# Changes to an antibody Fv against a Thermoactinomyces DUF488 domain-containing protein

Target, the DUF488 domain-containing protein: MYTSNFANVQKIIEAGLRPVAISIGLPKMYKGEHEFRLAPTWAMLKMPREEYDRLFLKKLASLDPVQLYQSLGEDAVLLCFEKHNDWCHRRLVAEWFESELGIVVPEFGFDRSETLPYCQCGTKKKDDDSDIQGSLF

Starting heavy chain (HC) and light chain (LC), each numbered sequentially: VH: QVQLQQSGPELVRPGVSVKISCKGSGHTFTLNNIHWVRQSHVKSLEWIGVIYPKDDYINYNQRFKGKATMTVDKSSSTAYLELARLTSEDSAIYYCSRTDLSYGAALAYWGQGTTLTVSS VL: DIMLTQSPLSLPVSLGDQASISCRSSQGLLNRFGNSKLEWYLQKPGQSPKLLIYKASNRASGVPDRFSGSGSGTDFILKISRVEAEDLGVYYCFQSFQTPYTFGGGTKLEIK

In silico complex, binder last:
Amino acid sequence: MYTSNFANVQKIIEAGLRPVAISIGLPKMYKGEHEFRLAPTWAMLKMPREEYDRLFLKKLASLDPVQLYQSLGEDAVLLCFEKHNDWCHRRLVAEWFESELGIVVPEFGFDRSETLPYCQCGTKKKDDDSDIQGSLF
Amino acid sequence: QVQLQQSGPELVRPGVSVKISCKGSGHTFTLNNIHWVRQSHVKSLEWIGVIYPKDDYINYNQRFKGKATMTVDKSSSTAYLELARLTSEDSAIYYCSRTDLSYGAALAYWGQGTTLTVSS
Amino acid sequence: DIMLTQSPLSLPVSLGDQASISCRSSQGLLNRFGNSKLEWYLQKPGQSPKLLIYKASNRASGVPDRFSGSGSGTDFILKISRVEAEDLGVYYCFQSFQTPYTFGGGTKLEIK
């Protein structure tokens, strides 16, 4: 299982892997799978990061990581819009699977050691009207 | 069933290297982690590290960096632990271990152990 | 590194007794996802360790219900309600909270 962004969809397919979007919104041309249970809600996109993280962790606590991993499969690549090491919930989801299942969930095309912990990813907040940082619509 | 079969006992002199094998079998050998643990009279159980062969990722306990080298031969489903520049302090039982998804990072499956004796 | 301190080092019992084994961690083991990352193992003489308890309180498959784990944060307890001959050996706690993973020093459960 990997994480990536939508810019890599074609490379993911060529590697014999399966793109699975976990953003709340999708690129116009994206026709692949979508796992809404791992996406933030629209309301969360307006929240400061501290509140966003609290609610997203609560969302994960309601899910069964073993069942969800078996449903997604080891060839799944979890997608959001953000660049590698920018703030995105995909790294929080990855750390959830890593911690709960004893597996490694690297960013596609990177060594696992090149990926920052979620708490260190992306320090820049969005515009002055929002502290929300994460996947796009 | 997952089974981990380790290579037999090793009796070696100080200063040489040894390579211990751990062969996995069963319907889930493609699980992507193999842990190594040693057991000595002095330190009891010590975690050496983990190798994730599918992800080409290795995490060593810092205390074993330069002493231990973990590798995997995917074609034979065999993990290896190489121990370099052996001293009497390296005499121990060495175990390979693997996780089960249902138990998280808990070490669910263990090899039978390989006894290493380093004597002058 | 996270240090795990077990007590007692040796626990002599009669068959049928209740036994309690303590493990104390140098830091909290509760992860951000709400799980205490502490495991218990039994090593019988001449055998490899066997997983008994994961996530502090969950029995692994095939482990009798006389085994129970409890605790959170830094203090953890393994209880055996009625000790049987097959329960004798050395018990280890183990933290899977952060690398390097570490073991406690062990508690030997033995006959009086």

All structures, gains, losses and neutral effects below were computed, not measured.

## Trial 1: HC tyrosine 57 to glycine, HC leucine 101 to isoleucine, LC phenylalanine 33 to alanine

As a variant of the starting baseline, this design was a far weaker predicted binder. LC Phe33 had packed against target Leu57, Leu92, Glu95, Trp96 and Ser99, HC Tyr57 against target Val104 and Arg112, and HC Leu101 against target Tyr69 and Leu101. No reliable pose emerged, possibly because removing two rings sacrificed too much packing.

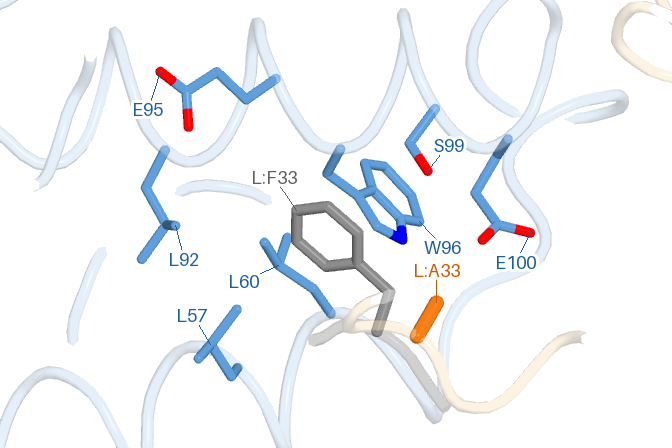
LC phenylalanine 33 to alanine (old side chain gray, new orange), with target residues including Leu57, Leu92 and Trp96 in blue. Dashes in these pictures mark polar contacts in a single prediction; the text counts only contacts that most of the models share.

## Trial 2: HC asparagine 33 to tyrosine, HC leucine 101 to phenylalanine, LC phenylalanine 33 to tyrosine, LC asparagine 35 to methionine

Predicted binding trailed far behind that of the baseline. HC Asn33 had hydrogen-bonded to the target Gly102 backbone, and LC Asn35 to target Glu100. Four larger side chains may have crowded the interface, but the pose was too uncertain to tell.

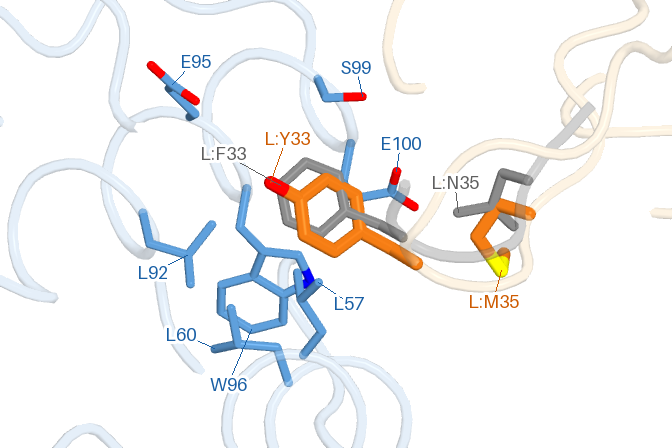
LC phenylalanine 33 to tyrosine and asparagine 35 to methionine, with target Trp96 and Glu100.

## Trial 3: HC asparagine 32 to valine, HC tyrosine 57 to phenylalanine, LC phenylalanine 33 to leucine, LC asparagine 35 to lysine

Together, these changes greatly weakened modelled binding, and the antibody could not be placed with confidence. Leucine may have covered the target's helical patch less well than LC Phe33 had, although that change was not isolated.

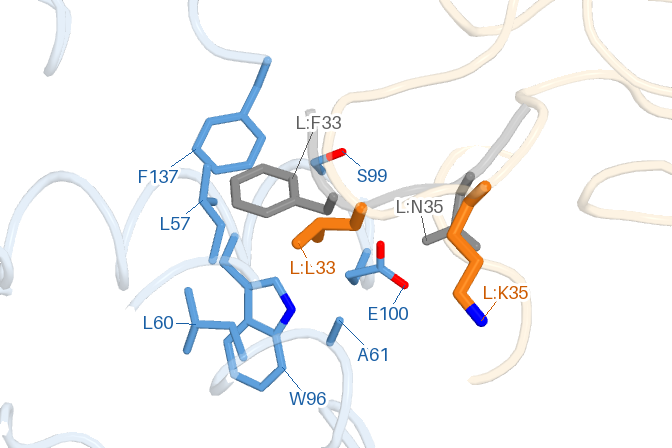
LC phenylalanine 33 to leucine and asparagine 35 to lysine, with target Leu57, Trp96 and Glu100.

## Trial 4: LC asparagine 35 to valine

Per the model, this change probably left recognition intact. Valine only grazed target Glu100, so the hydrogen bond asparagine had made there appeared dispensable. The baseline stayed as it was.

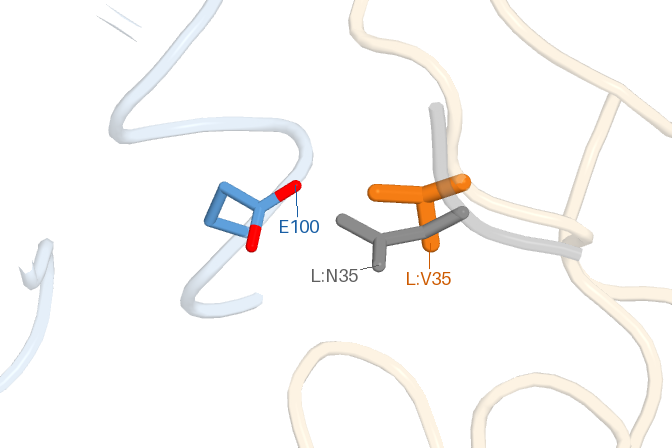
LC asparagine 35 to valine, with target Glu100.

## Trial 5: HC asparagine 32 to histidine, LC arginine 32 to lysine, LC asparagine 35 to lysine

This variant was little different from the baseline in predicted binding and was not kept. LC Lys32 and Lys35 formed salt bridges with target Glu95 and Glu100, respectively, while HC His32 made no steady contact. Lost packing, of HC Tyr52 on target Ile103 and HC Asp55 on target Val104, may have offset the new charge pairs.

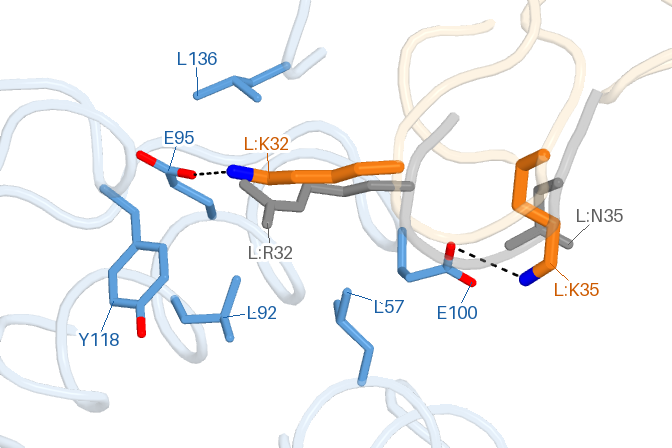
LC arginine 32 to lysine and asparagine 35 to lysine, with target Glu95 and Glu100.

## Trial 6: HC leucine 31 to isoleucine, LC asparagine 35 to lysine, LC lysine 55 to arginine

The computed effect was favorable, and this design became the baseline. LC Lys35 replaced a hydrogen bond to target Glu100 with a salt bridge. LC Arg55 preserved a bridge to the same glutamate and added a hydrogen bond to its backbone, while HC Ile31 just reached target Glu74. Flanking Glu100 with positive charges plausibly helped, though no single change could be credited.

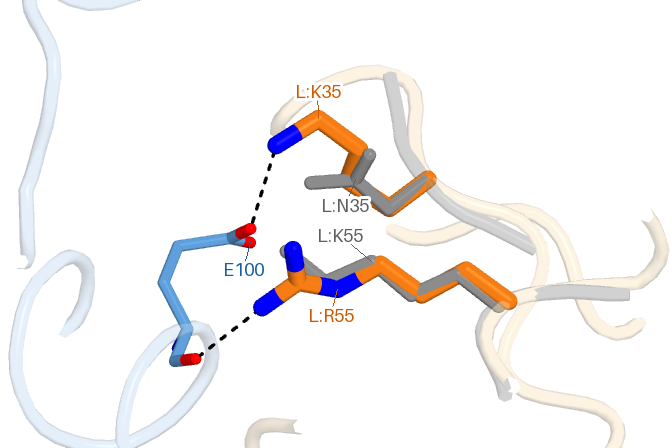
LC lysine 55 to arginine and asparagine 35 to lysine, with target Glu100.

## Trial 7: HC tyrosine 57 to serine, HC asparagine 59 to tryptophan, HC leucine 101 to tryptophan, LC threonine 99 to glutamate

As a variant of the baseline, this was a weaker predicted binder. HC Trp101 extended its position's packing to target Val66, Gln70 and Ile103, and HC Lys54 also gained contacts. However, HC Ser57 lost target Val104 and Arg112, HC Tyr52 lost target Ile103, and neither HC Trp59 nor LC Glu99 engaged steadily. The losses may have outweighed the wider packing.

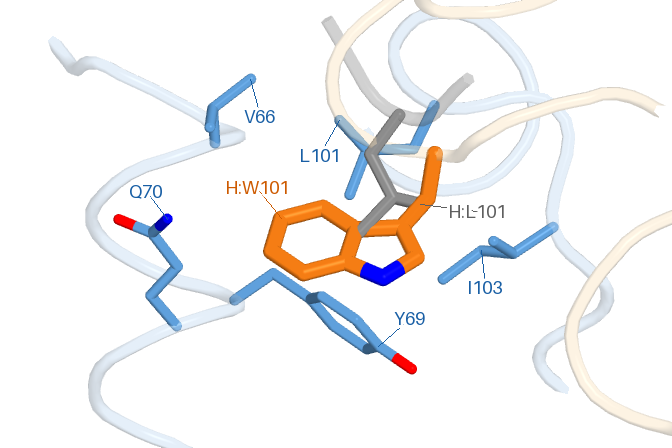
HC leucine 101 to tryptophan, with target Val66, Tyr69 and Ile103.

## Trial 8: HC glycine 104 to tyrosine, HC alanine 105 to asparagine, LC asparagine 31 to tyrosine, LC arginine 32 to alanine

Modelled binding fell far short of the baseline's, with no dependable pose. In the baseline, LC Asn31 hydrogen-bonded to target Ser99 and LC Arg32 paired with target Glu95. The small HC Gly104 and Ala105 lay close to target Gly102, where larger replacements may not have fitted.

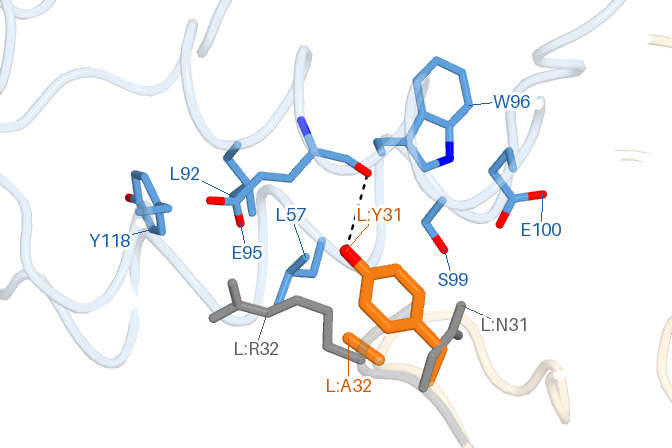
LC asparagine 31 to tyrosine and arginine 32 to alanine, with target Glu95 and Ser99.

## Trial 9: HC glycine 104 to arginine, LC arginine 32 to serine, LC phenylalanine 97 to isoleucine

These changes sharply weakened predicted binding and left the pose uncertain. LC Phe97 had made no steady contact. Likelier causes were added bulk at HC 104, beside target Glu100 to Gly102, or removal of the LC 32 charge facing target Glu95.

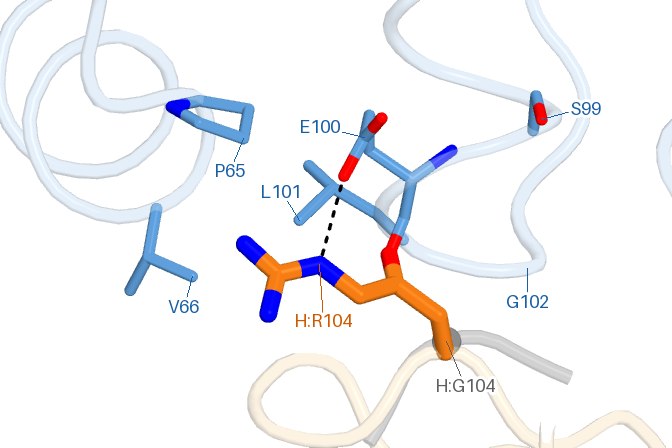
HC glycine 104 to arginine, with target Glu100, Leu101 and Gly102.

## Trial 10: LC asparagine 31 to tyrosine

Per the model, this change probably impaired recognition severely. Tyrosine rested against target Ser99 without asparagine's hydrogen bond, suggesting that the site suited a compact polar group. This change alone could have accounted for the loss in trial 8.

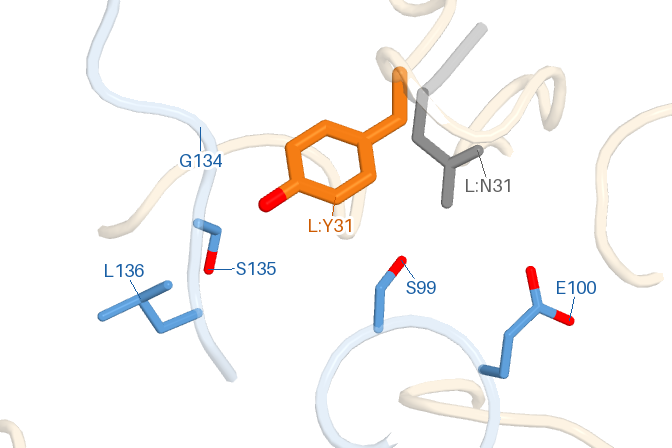
LC asparagine 31 to tyrosine, with target Ser99 and Glu100.

## Trial 11: HC aspartate 55 to histidine

The histidine variant was a stronger predicted binder than the baseline and replaced it. Aspartate had only brushed target Val104 and Pro106, whereas histidine packed against both and against target Tyr2. A largely neutral ring probably suited this nonpolar surface better than a carboxylate. Elsewhere, LC Lys35 gained packing on target Glu100, while LC Arg32 lost its bridge to target Glu95.

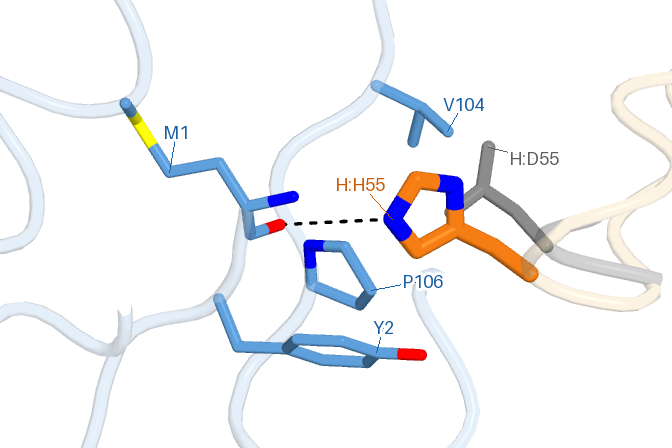
HC aspartate 55 to histidine, with target Tyr2, Val104 and Pro106.

## Trial 12: HC asparagine 33 to alanine, HC tyrosine 57 to isoleucine, LC arginine 32 to lysine, LC arginine 55 to lysine

The predicted effect was favorable, and all four changes entered the baseline. HC Ile57 kept target Val104 and Arg112 and added Pro106, while LC Lys32 restored the bridge to target Glu95. HC Ile31 gained packing on target Tyr69, HC Lys54 a bridge to target Asp75, and HC His55 a hydrogen bond to target Tyr2. Together, these apparently outweighed the hydrogen bonds to the target backbone given up at HC 33 and LC 55.

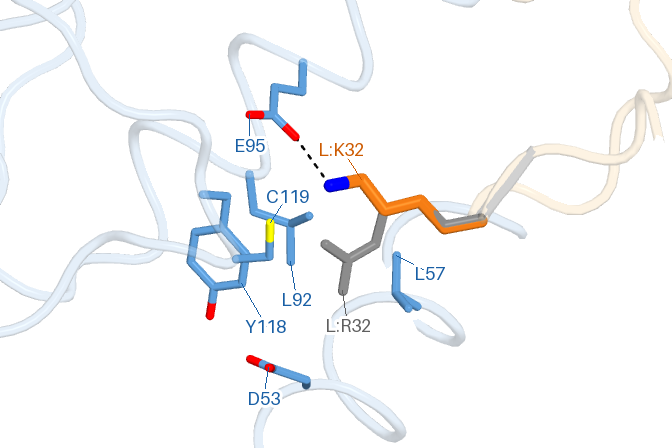
LC arginine 32 to lysine, with target Leu92 and Glu95.

## Trial 13: HC tyrosine 52 to leucine, HC leucine 101 to isoleucine, LC phenylalanine 33 to leucine

Relative to the baseline, this variant was a far weaker predicted binder. LC Leu33 touched target Trp96 and Glu100 but lost Leu57, Leu92, Glu95 and Ser99, and HC Ile101 lost target Tyr69. HC Leu52 kept tyrosine's partners, although nearby HC Lys54 and His55 lost polar contacts. The damage was probably shared.

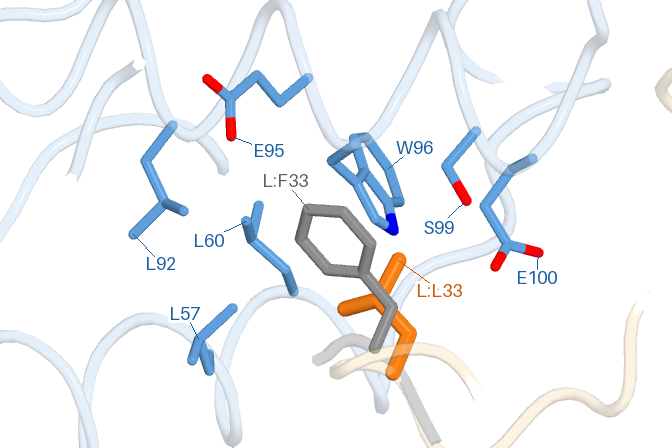
LC phenylalanine 33 to leucine, with target Leu57, Leu92 and Trp96.

## Trial 14: HC tyrosine 52 to glutamate, HC glycine 104 to aspartate, LC phenylalanine 33 to tyrosine

Computed binding trailed the baseline's by a wide margin. HC Glu52 left target Ile103 and Val104 for Leu136. HC Asp104 lost glycine's backbone hydrogen bond with target Glu100 and brought a like charge near it. LC Tyr33 hydrogen-bonded to the target Trp96 backbone but lost Leu92 and Glu95. The new acids probably suited their nonpolar or acidic surroundings poorly, though neither was tested alone.

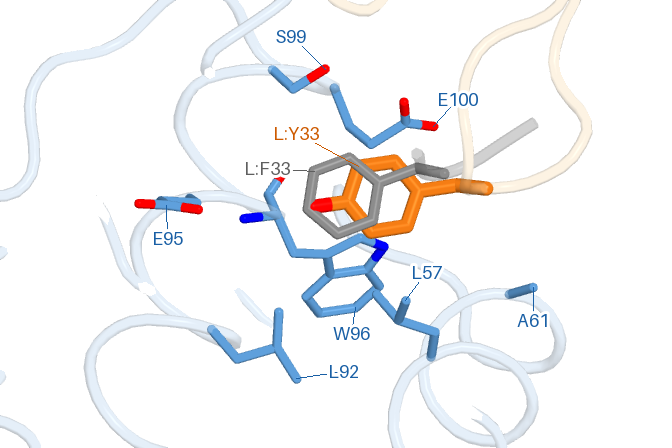
LC phenylalanine 33 to tyrosine, with target Leu92, Glu95 and Trp96.

## Trial 15: HC lysine 54 to alanine, HC alanine 105 to threonine, LC lysine 32 to isoleucine

These changes left predicted binding about as it was and were not kept. Salt bridges from HC Lys54 to target Glu74 and Asp75 and from LC Lys32 to target Glu95 disappeared, as did the HC Gly104 backbone hydrogen bond. HC Thr105 and LC Ile32 touched the target only lightly, so the contacts did not explain the tolerance.

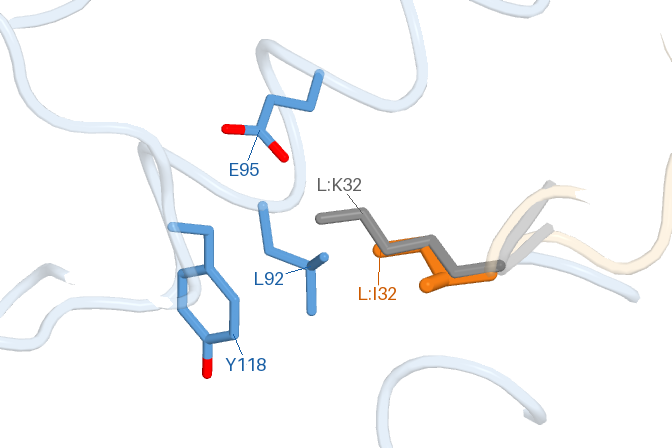
LC lysine 32 to isoleucine, with target Leu92, Glu95 and Tyr118.

## The changes carried forward

The best design, from trial 12, was predicted to bind far better than the start. It differed by HC Ile31, Ala33, His55 and Ile57 and LC Lys32 and Lys35, with LC 55 back at its original lysine.

Final sequence: VH: QVQLQQSGPELVRPGVSVKISCKGSGHTFTINAIHWVRQSHVKSLEWIGVIYPKHDIINYNQRFKGKATMTVDKSSSTAYLELARLTSEDSAIYYCSRTDLSYGAALAYWGQGTTLTVSS VL: DIMLTQSPLSLPVSLGDQASISCRSSQGLLNKFGKSKLEWYLQKPGQSPKLLIYKASNRASGVPDRFSGSGSGTDFILKISRVEAEDLGVYYCFQSFQTPYTFGGGTKLEIK

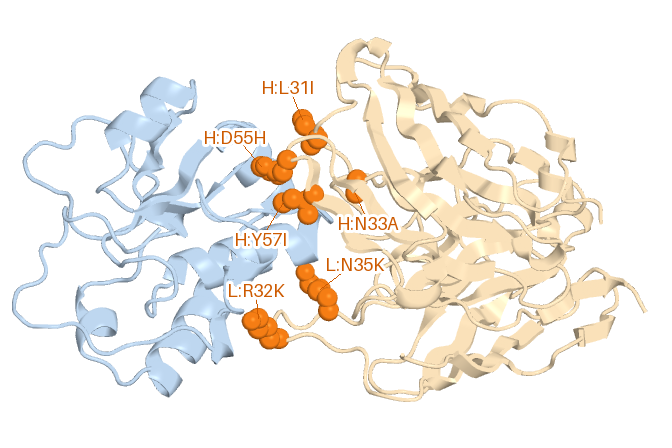
The final complex, with the target pale blue, the binder pale orange and side chains differing from the start as orange spheres.

## What the predictions favored

Against the target's helices, the predictions favored a compact hydrogen-bonding asparagine at LC 31, facing target Ser99, and phenylalanine at LC 33, on target Leu57, Leu92 and Trp96. Every design replacing that phenylalanine fared far worse, though each carried other changes.

Around target Tyr2 and the Ile103 to Pro106 stretch, they favored rings and nonpolar side chains: HC Tyr52, Ile57 and especially His55, the only gain isolated to one change. HC Leu101 added hydrophobic packing on target Tyr69, and HC Gly104 allowed a close backbone approach to target Glu100.

Positive charges at LC 35 and 55, facing target Glu100, accompanied every improvement, but salt bridges alone were a poor guide, since those from HC 54 and LC 32 were lost without evident net cost. The predictions argued against tyrosine at LC 31 and, less directly, against bulk or charge at HC 104, an acid at HC 52 and very small residues at HC 57.